The target is a SnoaL-like domain-containing protein from Hyphomonas: MPRVHSIPSAQPRMLAMVPHRTPEAVVRGRIDAWVDAWSSDACATDMEVLRPLMGKGTLNMMSDFGSDIALSDSFDTYQAIWMPVLRETFRSWQVAIASDVDIRASQSLASAAYFTLFEGETHEGTAMIQRQAVSAVWEIQDGEWRLVQEHTSVDSEGRMA

The starting design is an 82-residue minibinder: MLYAIPVALIVVAVVLNNVKDGDSDDEEEEVVAKYKRKGDLLHVTVKFKDSGKIQRFTLDISKEEGEPKDGKIPFTIRKKKK

Predicted starting complex, target first:
Amino acid sequence: MPRVHSIPSAQPRMLAMVPHRTPEAVVRGRIDAWVDAWSSDACATDMEVLRPLMGKGTLNMMSDFGSDIALSDSFDTYQAIWMPVLRETFRSWQVAIASDVDIRASQSLASAAYFTLFEGETHEGTAMIQRQAVSAVWEIQDGEWRLVQEHTSVDSEGRMA
Amino acid sequence: MLYAIPVALIVVAVVLNNVKDGDSDDEEEEVVAKYKRKGDLLHVTVKFKDSGKIQRFTLDISKEEGEPKDGKIPFTIRKKKK
């Protein structure tokens, strides 16, 4: 039997089998690039690899530690918060997607919700692992999808209480 | 300041630098670092979920900008065998 679209046994899929131009598929690729760029290999001395993925105007980047929230409205302030802490604390780090990625997109704006797993290794060889919830907004700017808002949070409640 | 570093990140860094070797070498262990501000000092209590160990220390945060608050930070630690 030829391979035709009339084979209806497949389960529903979150991702297209042949992604080409859907906004969701394009935004998923941008999220993958963002998460891959969040590593010590890519960000050895600065976070410039992230800049092309970020919006050109004012951003809203929030890292939520419960009652203690880091806010950044630009790449420069984002880098100023994260780069010193990462380099002082860890000799290596990386981030990986740790869930399905829920994307809802129009032709110009998209939201995403997913979890990531951060893993960093200190200069003494101790690993720190943390699961983070992510809510993000991507916007098309000059023909490219760019990250304009992100809220990351850690669960500061109930896990050990 | 527009980009003050959150106290939570400083607490994580200090905990990681002060974690002692223990019975859980090469294994992951969940921890919660609870911190409470009293003036220029931050009192940190680290509870290790599986072993039940408790470590306490105090940080001088007089040079940190912003208005840090009390908080809790969960994370997992994995130590490599020495």

The site has a largely hydrophobic patch, including the target's Phe65, Trp82, Phe90 and Met128, along with a loop through Gly66, Ser67 and Asp68 and an exposed strand edge at Ala127 and Ile129. The binder lays its first helix on the patch and pairs its fourth strand with that edge. Nothing here has been made or assayed, so every structure and every effect on binding is a prediction.

We begin with Val32Ile, which ranks about level with the parent, the best design so far. This position in the binder's first strand makes no lasting contact with the target as either residue, so the extra carbon seems to add nothing. We keep valine.

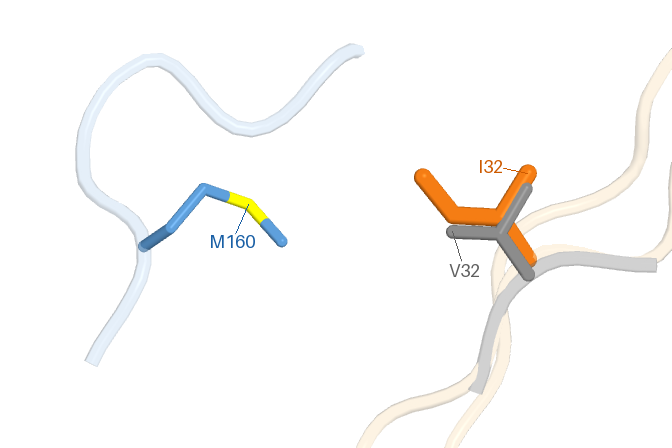
Val32Ile near the target's Met160, with the old side chain in gray, the new one in orange and target residues in blue. The close-ups each come from a single predicted structure, whose polar contacts are dashed; only those that persist from model to model count as bonds in the text.

The next mutant combines Ala13Val, Lys69Arg and Phe75Val, and it comes out far behind in the prediction. In the parent, these helix, loop and strand positions touch the target's Thr89, Ser67 and Met128, respectively. The mutant has no reliable placement on the target. Shrinking the phenylalanine could cost hydrophobic packing, but we cannot separate the three substitutions.

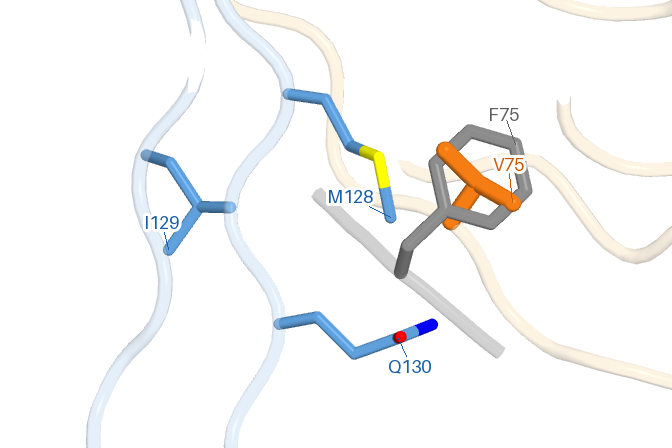
Phe75Val beside the target's Met128, Ile129 and Gln130.

Phe48Ile ranks far lower than the parent. Phe48, in the binder's second strand, has no steady hold on the target, yet without it the model cannot settle on a complex. Contacts do not explain this; perhaps the ring supports the binder's own fold.

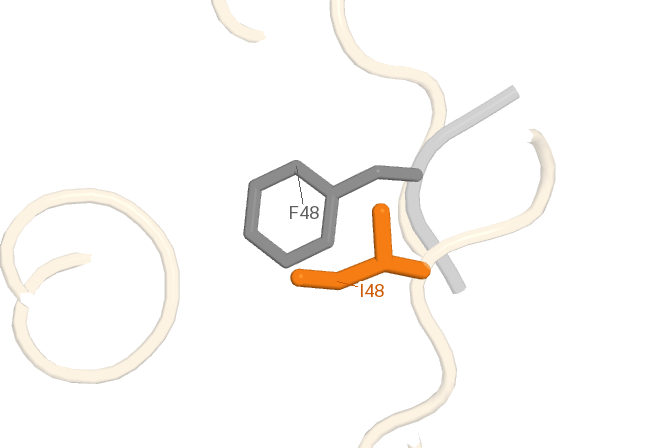
Phe48Ile, with no target residue near enough to draw.

With Ile73Thr, the design is more likely to bind, by the model. Isoleucine in the fourth strand only grazes the target's Gln130, whereas threonine packs against the target's Phe65 and hydrogen-bonds to its backbone. A small hydroxyl-bearing side chain seems well suited to an exposed peptide group. Binder Tyr35 also settles onto the target's Gly66 and Ser67, although Ala8 and Asp70 lose hydrogen bonds to that loop. This becomes the parent.

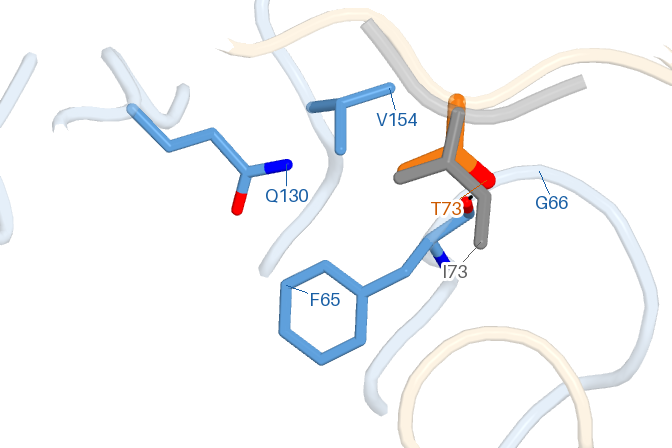
Ile73Thr with the target's Phe65, Gly66, Gln130 and Val154.

Thr76Ile leaves the ranking essentially unchanged. Both residues pack on the target's Ile129 and pair with it backbone to backbone. Both are also beta-branched and comfortable in a strand, which may make them interchangeable here. The parent stays.

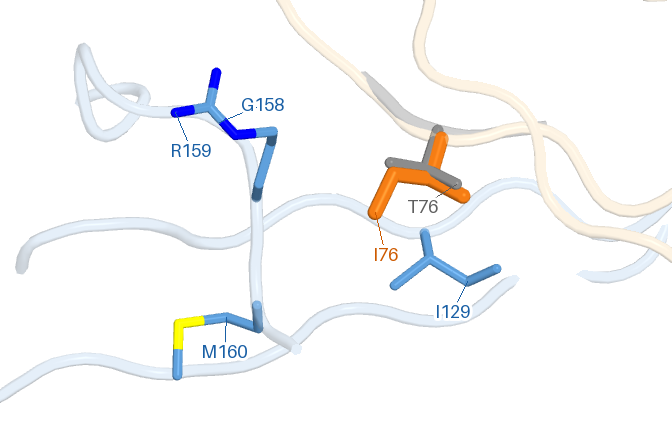
Thr76Ile beside the target's Ile129 and Met160.

Together, Tyr3Ile, Gly66His and Asp70Tyr come out about even with the parent. All three lie in binder loops. Isoleucine keeps contact with the target's Thr77 and Ile81 but not Ala80, histidine gains a hydrogen bond to the target's Asp68, and position 70 still only brushes the target's Gly66. Binder Lys69 loses a hydrogen bond to the target's Ser67 while Ala8 gains one. Gains and losses may cancel, and none of the three is kept.

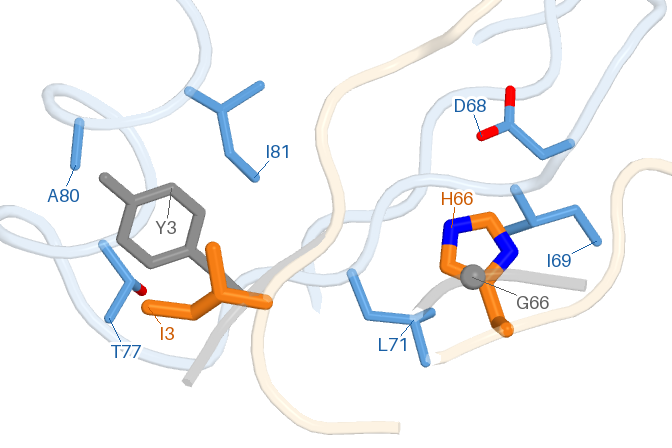
Tyr3Ile and Gly66His with the target's Asp68, Thr77, Ala80 and Ile81.

Leu9Trp ranks higher than the parent. From the binder's first helix, leucine touches the target's Trp82 and Val85. Tryptophan keeps Trp82, gives up Val85 and reaches the target's Phe65, Leu86, Phe90, Phe118 and Met128. The broad indole ring appears to fill an aromatic pocket that leucine leaves partly empty. We carry it forward.

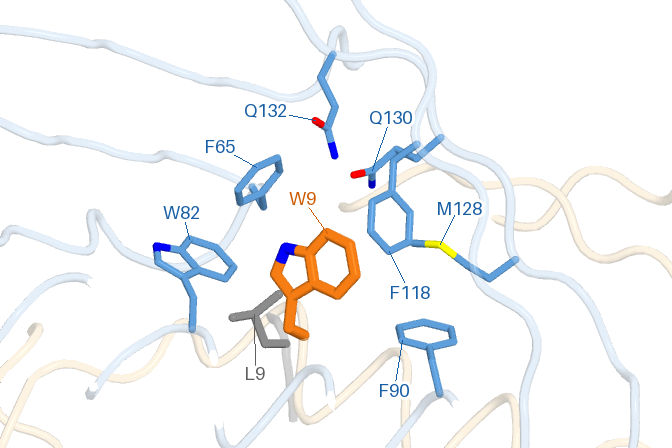
Leu9Trp among the target's Phe65, Trp82, Phe90, Phe118 and Met128.

A mutant with Tyr35Trp, Pro68Tyr and Thr76Ile is far less likely to bind, by the model. In the parent, Tyr35 rests on the target's Gly66 and Ser67, and binder Pro68 skims the same loop. No convincing complex emerges for the mutant. Since Thr76Ile alone was harmless earlier, suspicion falls on the bulkier ring at 35 or the loss of proline's rigidity.

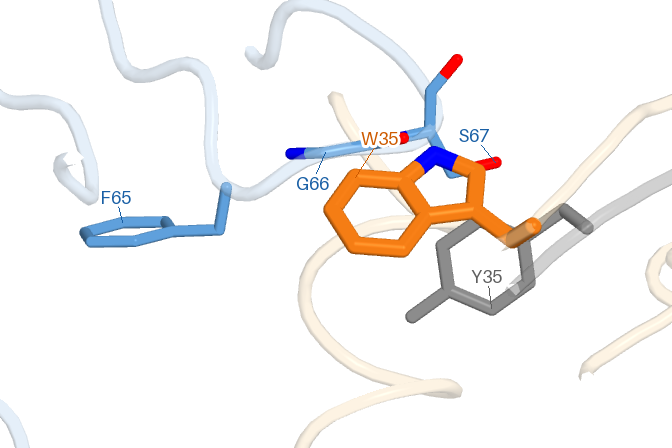
Tyr35Trp, overlaid on the parent's pose, by the target's Phe65, Gly66 and Ser67.

Tyr3Phe falls far behind in the prediction. The ring, near the binder's N-terminus, shifts from the target's Ile81 to Thr77, and binder Val7, Tyr35 and Lys69 lose contacts with the target's Ser67 and Asp68. The whole binder may be sitting differently. Yet isoleucine was tolerated here in an earlier combination, so a simple need for the hydroxyl does not explain it.

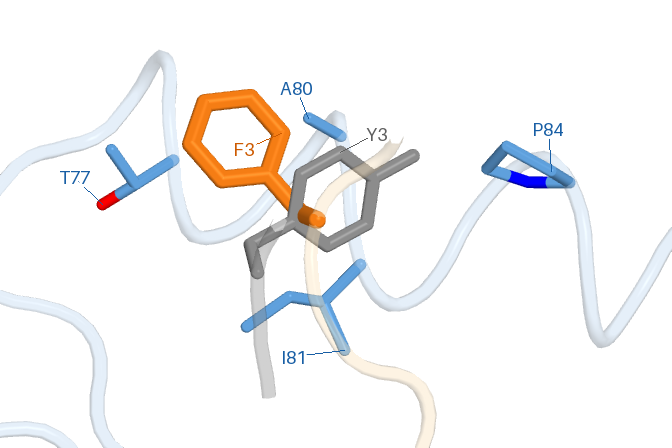
Tyr3Phe beside the target's Thr77, Ala80, Ile81 and Pro84.

Combining Ile5Arg, Lys69Met and Arg78Tyr gives a mutant that ranks much lower. In the parent, Ile5 hardly meets the target, Lys69 pairs with the backbone of the target's Ser67, and Arg78, in the fourth strand, forms a salt bridge with the target's Glu119. The mutant cannot be placed with confidence. Tyrosine cannot supply that charge, a plausible cost, though the other substitutions may share the blame.

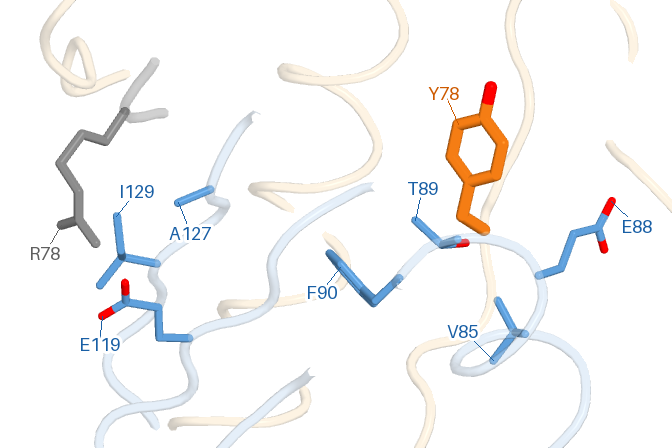
Arg78Tyr, overlaid on the parent's pose, near the target's Glu119, Ala127 and Ile129.

Leu42Val also ranks far below the parent. Leucine, in the binder's second strand, just brushes the target's Ser67, and valine loses even that. Elsewhere, binder Tyr3 and Pro6 leave the target's Ile81 and Val7 leaves its Asp68, despite a new salt bridge between binder Lys80 and target Glu121. The shorter side chain may alter the internal packing that positions the helix.

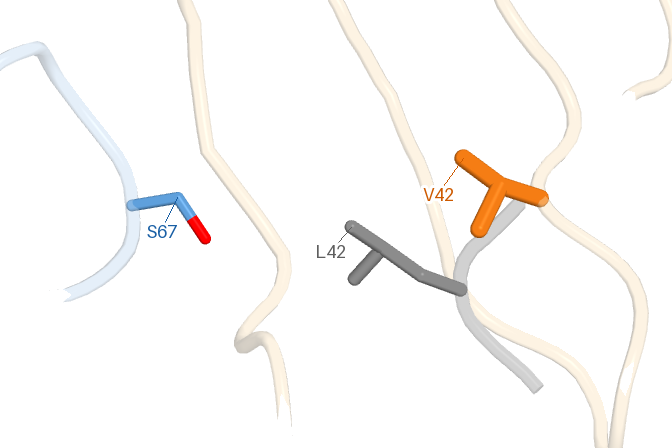
Leu42Val near the target's Ser67.

Lys80Leu makes binding much less likely, by the model. Lysine, near the binder's C-terminus, sits close to the like-charged Arg91 of the target and forms a backbone hydrogen bond with the target's Gly125. Leucine removes the repulsion and packs on the target's Glu121 and Gly125, but the hydrogen bond goes, as do some contacts of binder Trp9, Tyr35 and Lys72. A hydrophobic side chain may fit poorly at this charged rim.

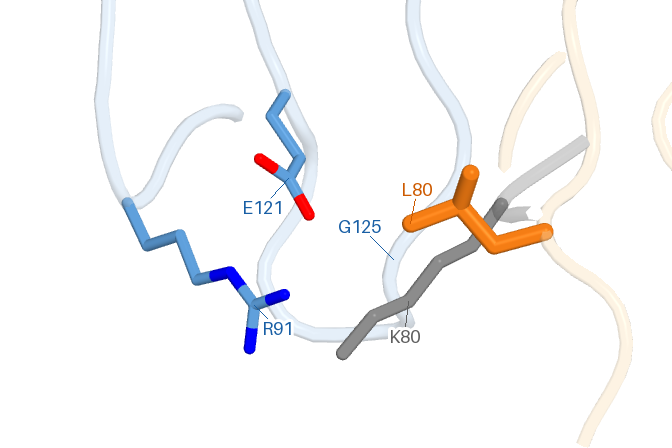
Lys80Leu with the target's Arg91, Glu121 and Gly125.

Tyr35Ile, Asp70His and Thr73Arg together come out well behind in the prediction, by a large margin. Asp70 scarcely touches the target, but the other substitutions remove the ring lying on the target's Gly66 and Ser67 and the threonine bonded to its Phe65 backbone. The model finds no dependable binding mode. Weakening both holds on one loop could be the cause, though neither is isolated here.

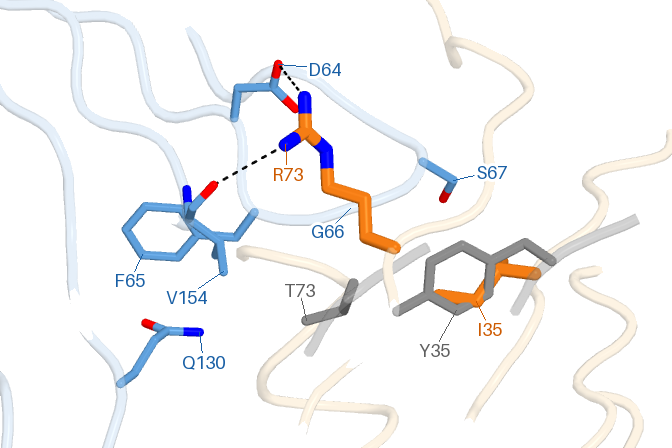
Thr73Arg and Tyr35Ile along the target's Phe65, Gly66 and Ser67.

On its own, Tyr35His ranks lower. Histidine, in the first strand, hydrogen-bonds to the target's Ser67 but gives up tyrosine's packing on Gly66 and Ser67. Binder Lys69 also trades its backbone pairing with the target's Ser67 for a bond to Asp68. The new polar contacts apparently do not make up for the tyrosine ring lying against this loop.

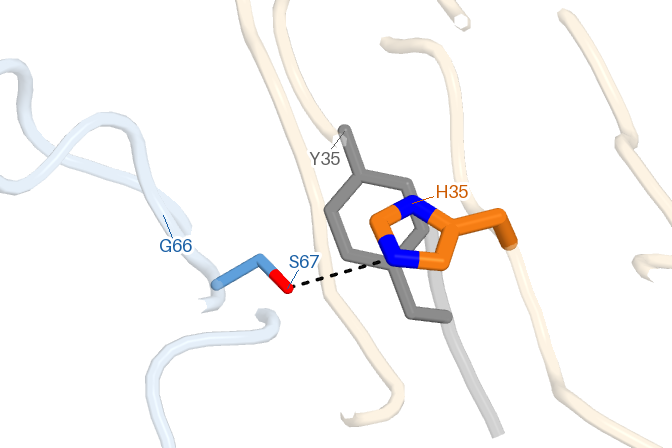
Tyr35His beside the target's Gly66 and Ser67.

Val12Ile, Lys72Ala and Thr76Ile come out ahead in the prediction. In the helix, Ile12 packs on the target's Met128, as valine did. In the fourth strand, Ala72 keeps the backbone bond to the target's Gly66 while dropping contact with its Ser156, and Ile76 adds the target's Met160 to Ile129. Fuller hydrophobic packing may help, but Thr76Ile alone was neutral in an earlier parent, and no single substitution can take the credit. All three enter the new parent.

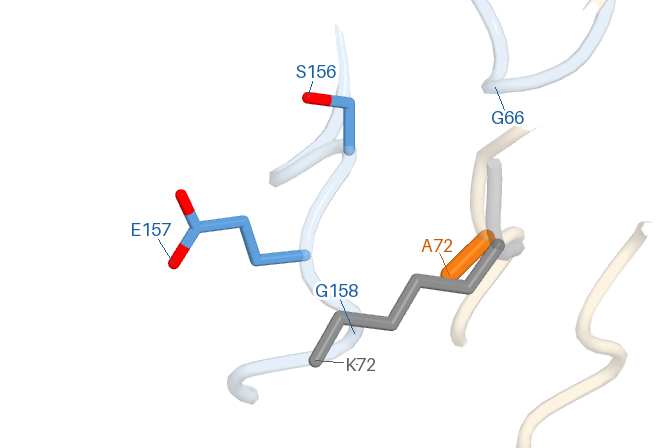
Lys72Ala near the target's Gly66, Ser156, Glu157 and Gly158.

Next, Ala8Phe, Trp9His and Tyr35His together rank far lower. Phe8 still touches the target's Phe65 but lacks alanine's backbone bond to its Ser67. His9 reaches only the target's Val85, abandoning the aromatic pocket, and His35 scarcely meets the target's loop. Emptying the pocket probably hurts, although Tyr35His is already unfavorable alone.

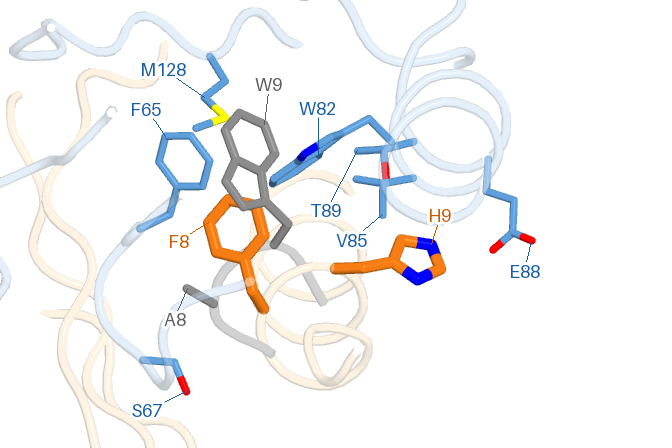
Trp9His and Ala8Phe with the target's Phe65, Ser67, Trp82, Val85 and Met128.

With Pro74Lys, the design is less likely to bind, by the model. Proline, in the fourth strand, packs on the target's Val154, Gly158 and Met160. Lysine keeps the backbone bond to the target's Gln130 and gains a salt bridge with its Asp155, but loses that packing, and binder Ile76 slips off the target's Met160. The compact ring seems worth more here than an ion pair, so proline stays.

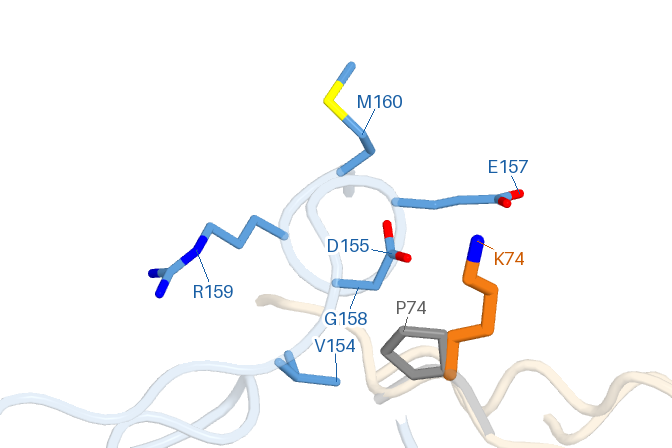
Pro74Lys with the target's Val154, Asp155, Gly158 and Met160.

The best design overall carries Leu9Trp, Val12Ile, Lys72Ala, Ile73Thr and Thr76Ile. It ranks far higher than the start, and its interface is predicted with confidence.

Its sequence is: MLYAIPVAWIVIAVVLNNVKDGDSDDEEEEVVAKYKRKGDLLHVTVKFKDSGKIQRFTLDISKEEGEPKDGATPFIIRKKKK

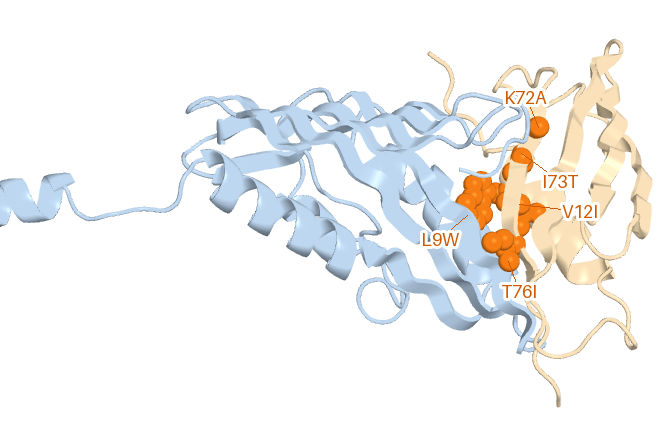
The final complex, with the target in pale blue, the binder in pale orange and the substituted side chains as orange spheres.

So what does this target want? On the binder's helix, the predictions favor a large aromatic residue, tryptophan, at position 9, filling the pocket lined by the target's Phe65, Trp82, Phe90 and Phe118. Hydrophobic side chains at 12 and 16 cover the target's Met128 alongside it.

Against the target's loop from Phe65 to Asp68, they favor tyrosine at binder position 35 and threonine at 73, with backbone bonds from positions 69 and 72. Along the fourth strand, the favored design has proline at 74, phenylalanine at 75, a beta-branched residue at 76 pairing with the target's Ile129, and arginine at 78 facing the target's Glu119, though 75 and 78 are never changed alone.

The predictions discourage trading snug packing for a new hydrogen bond or salt bridge, as at 35 and 74, and they disfavor phenylalanine at 3 and leucine at 80. They also warn against trimming binder Leu42 or Phe48, which have little or no contact with the target but may hold the binding surface in shape.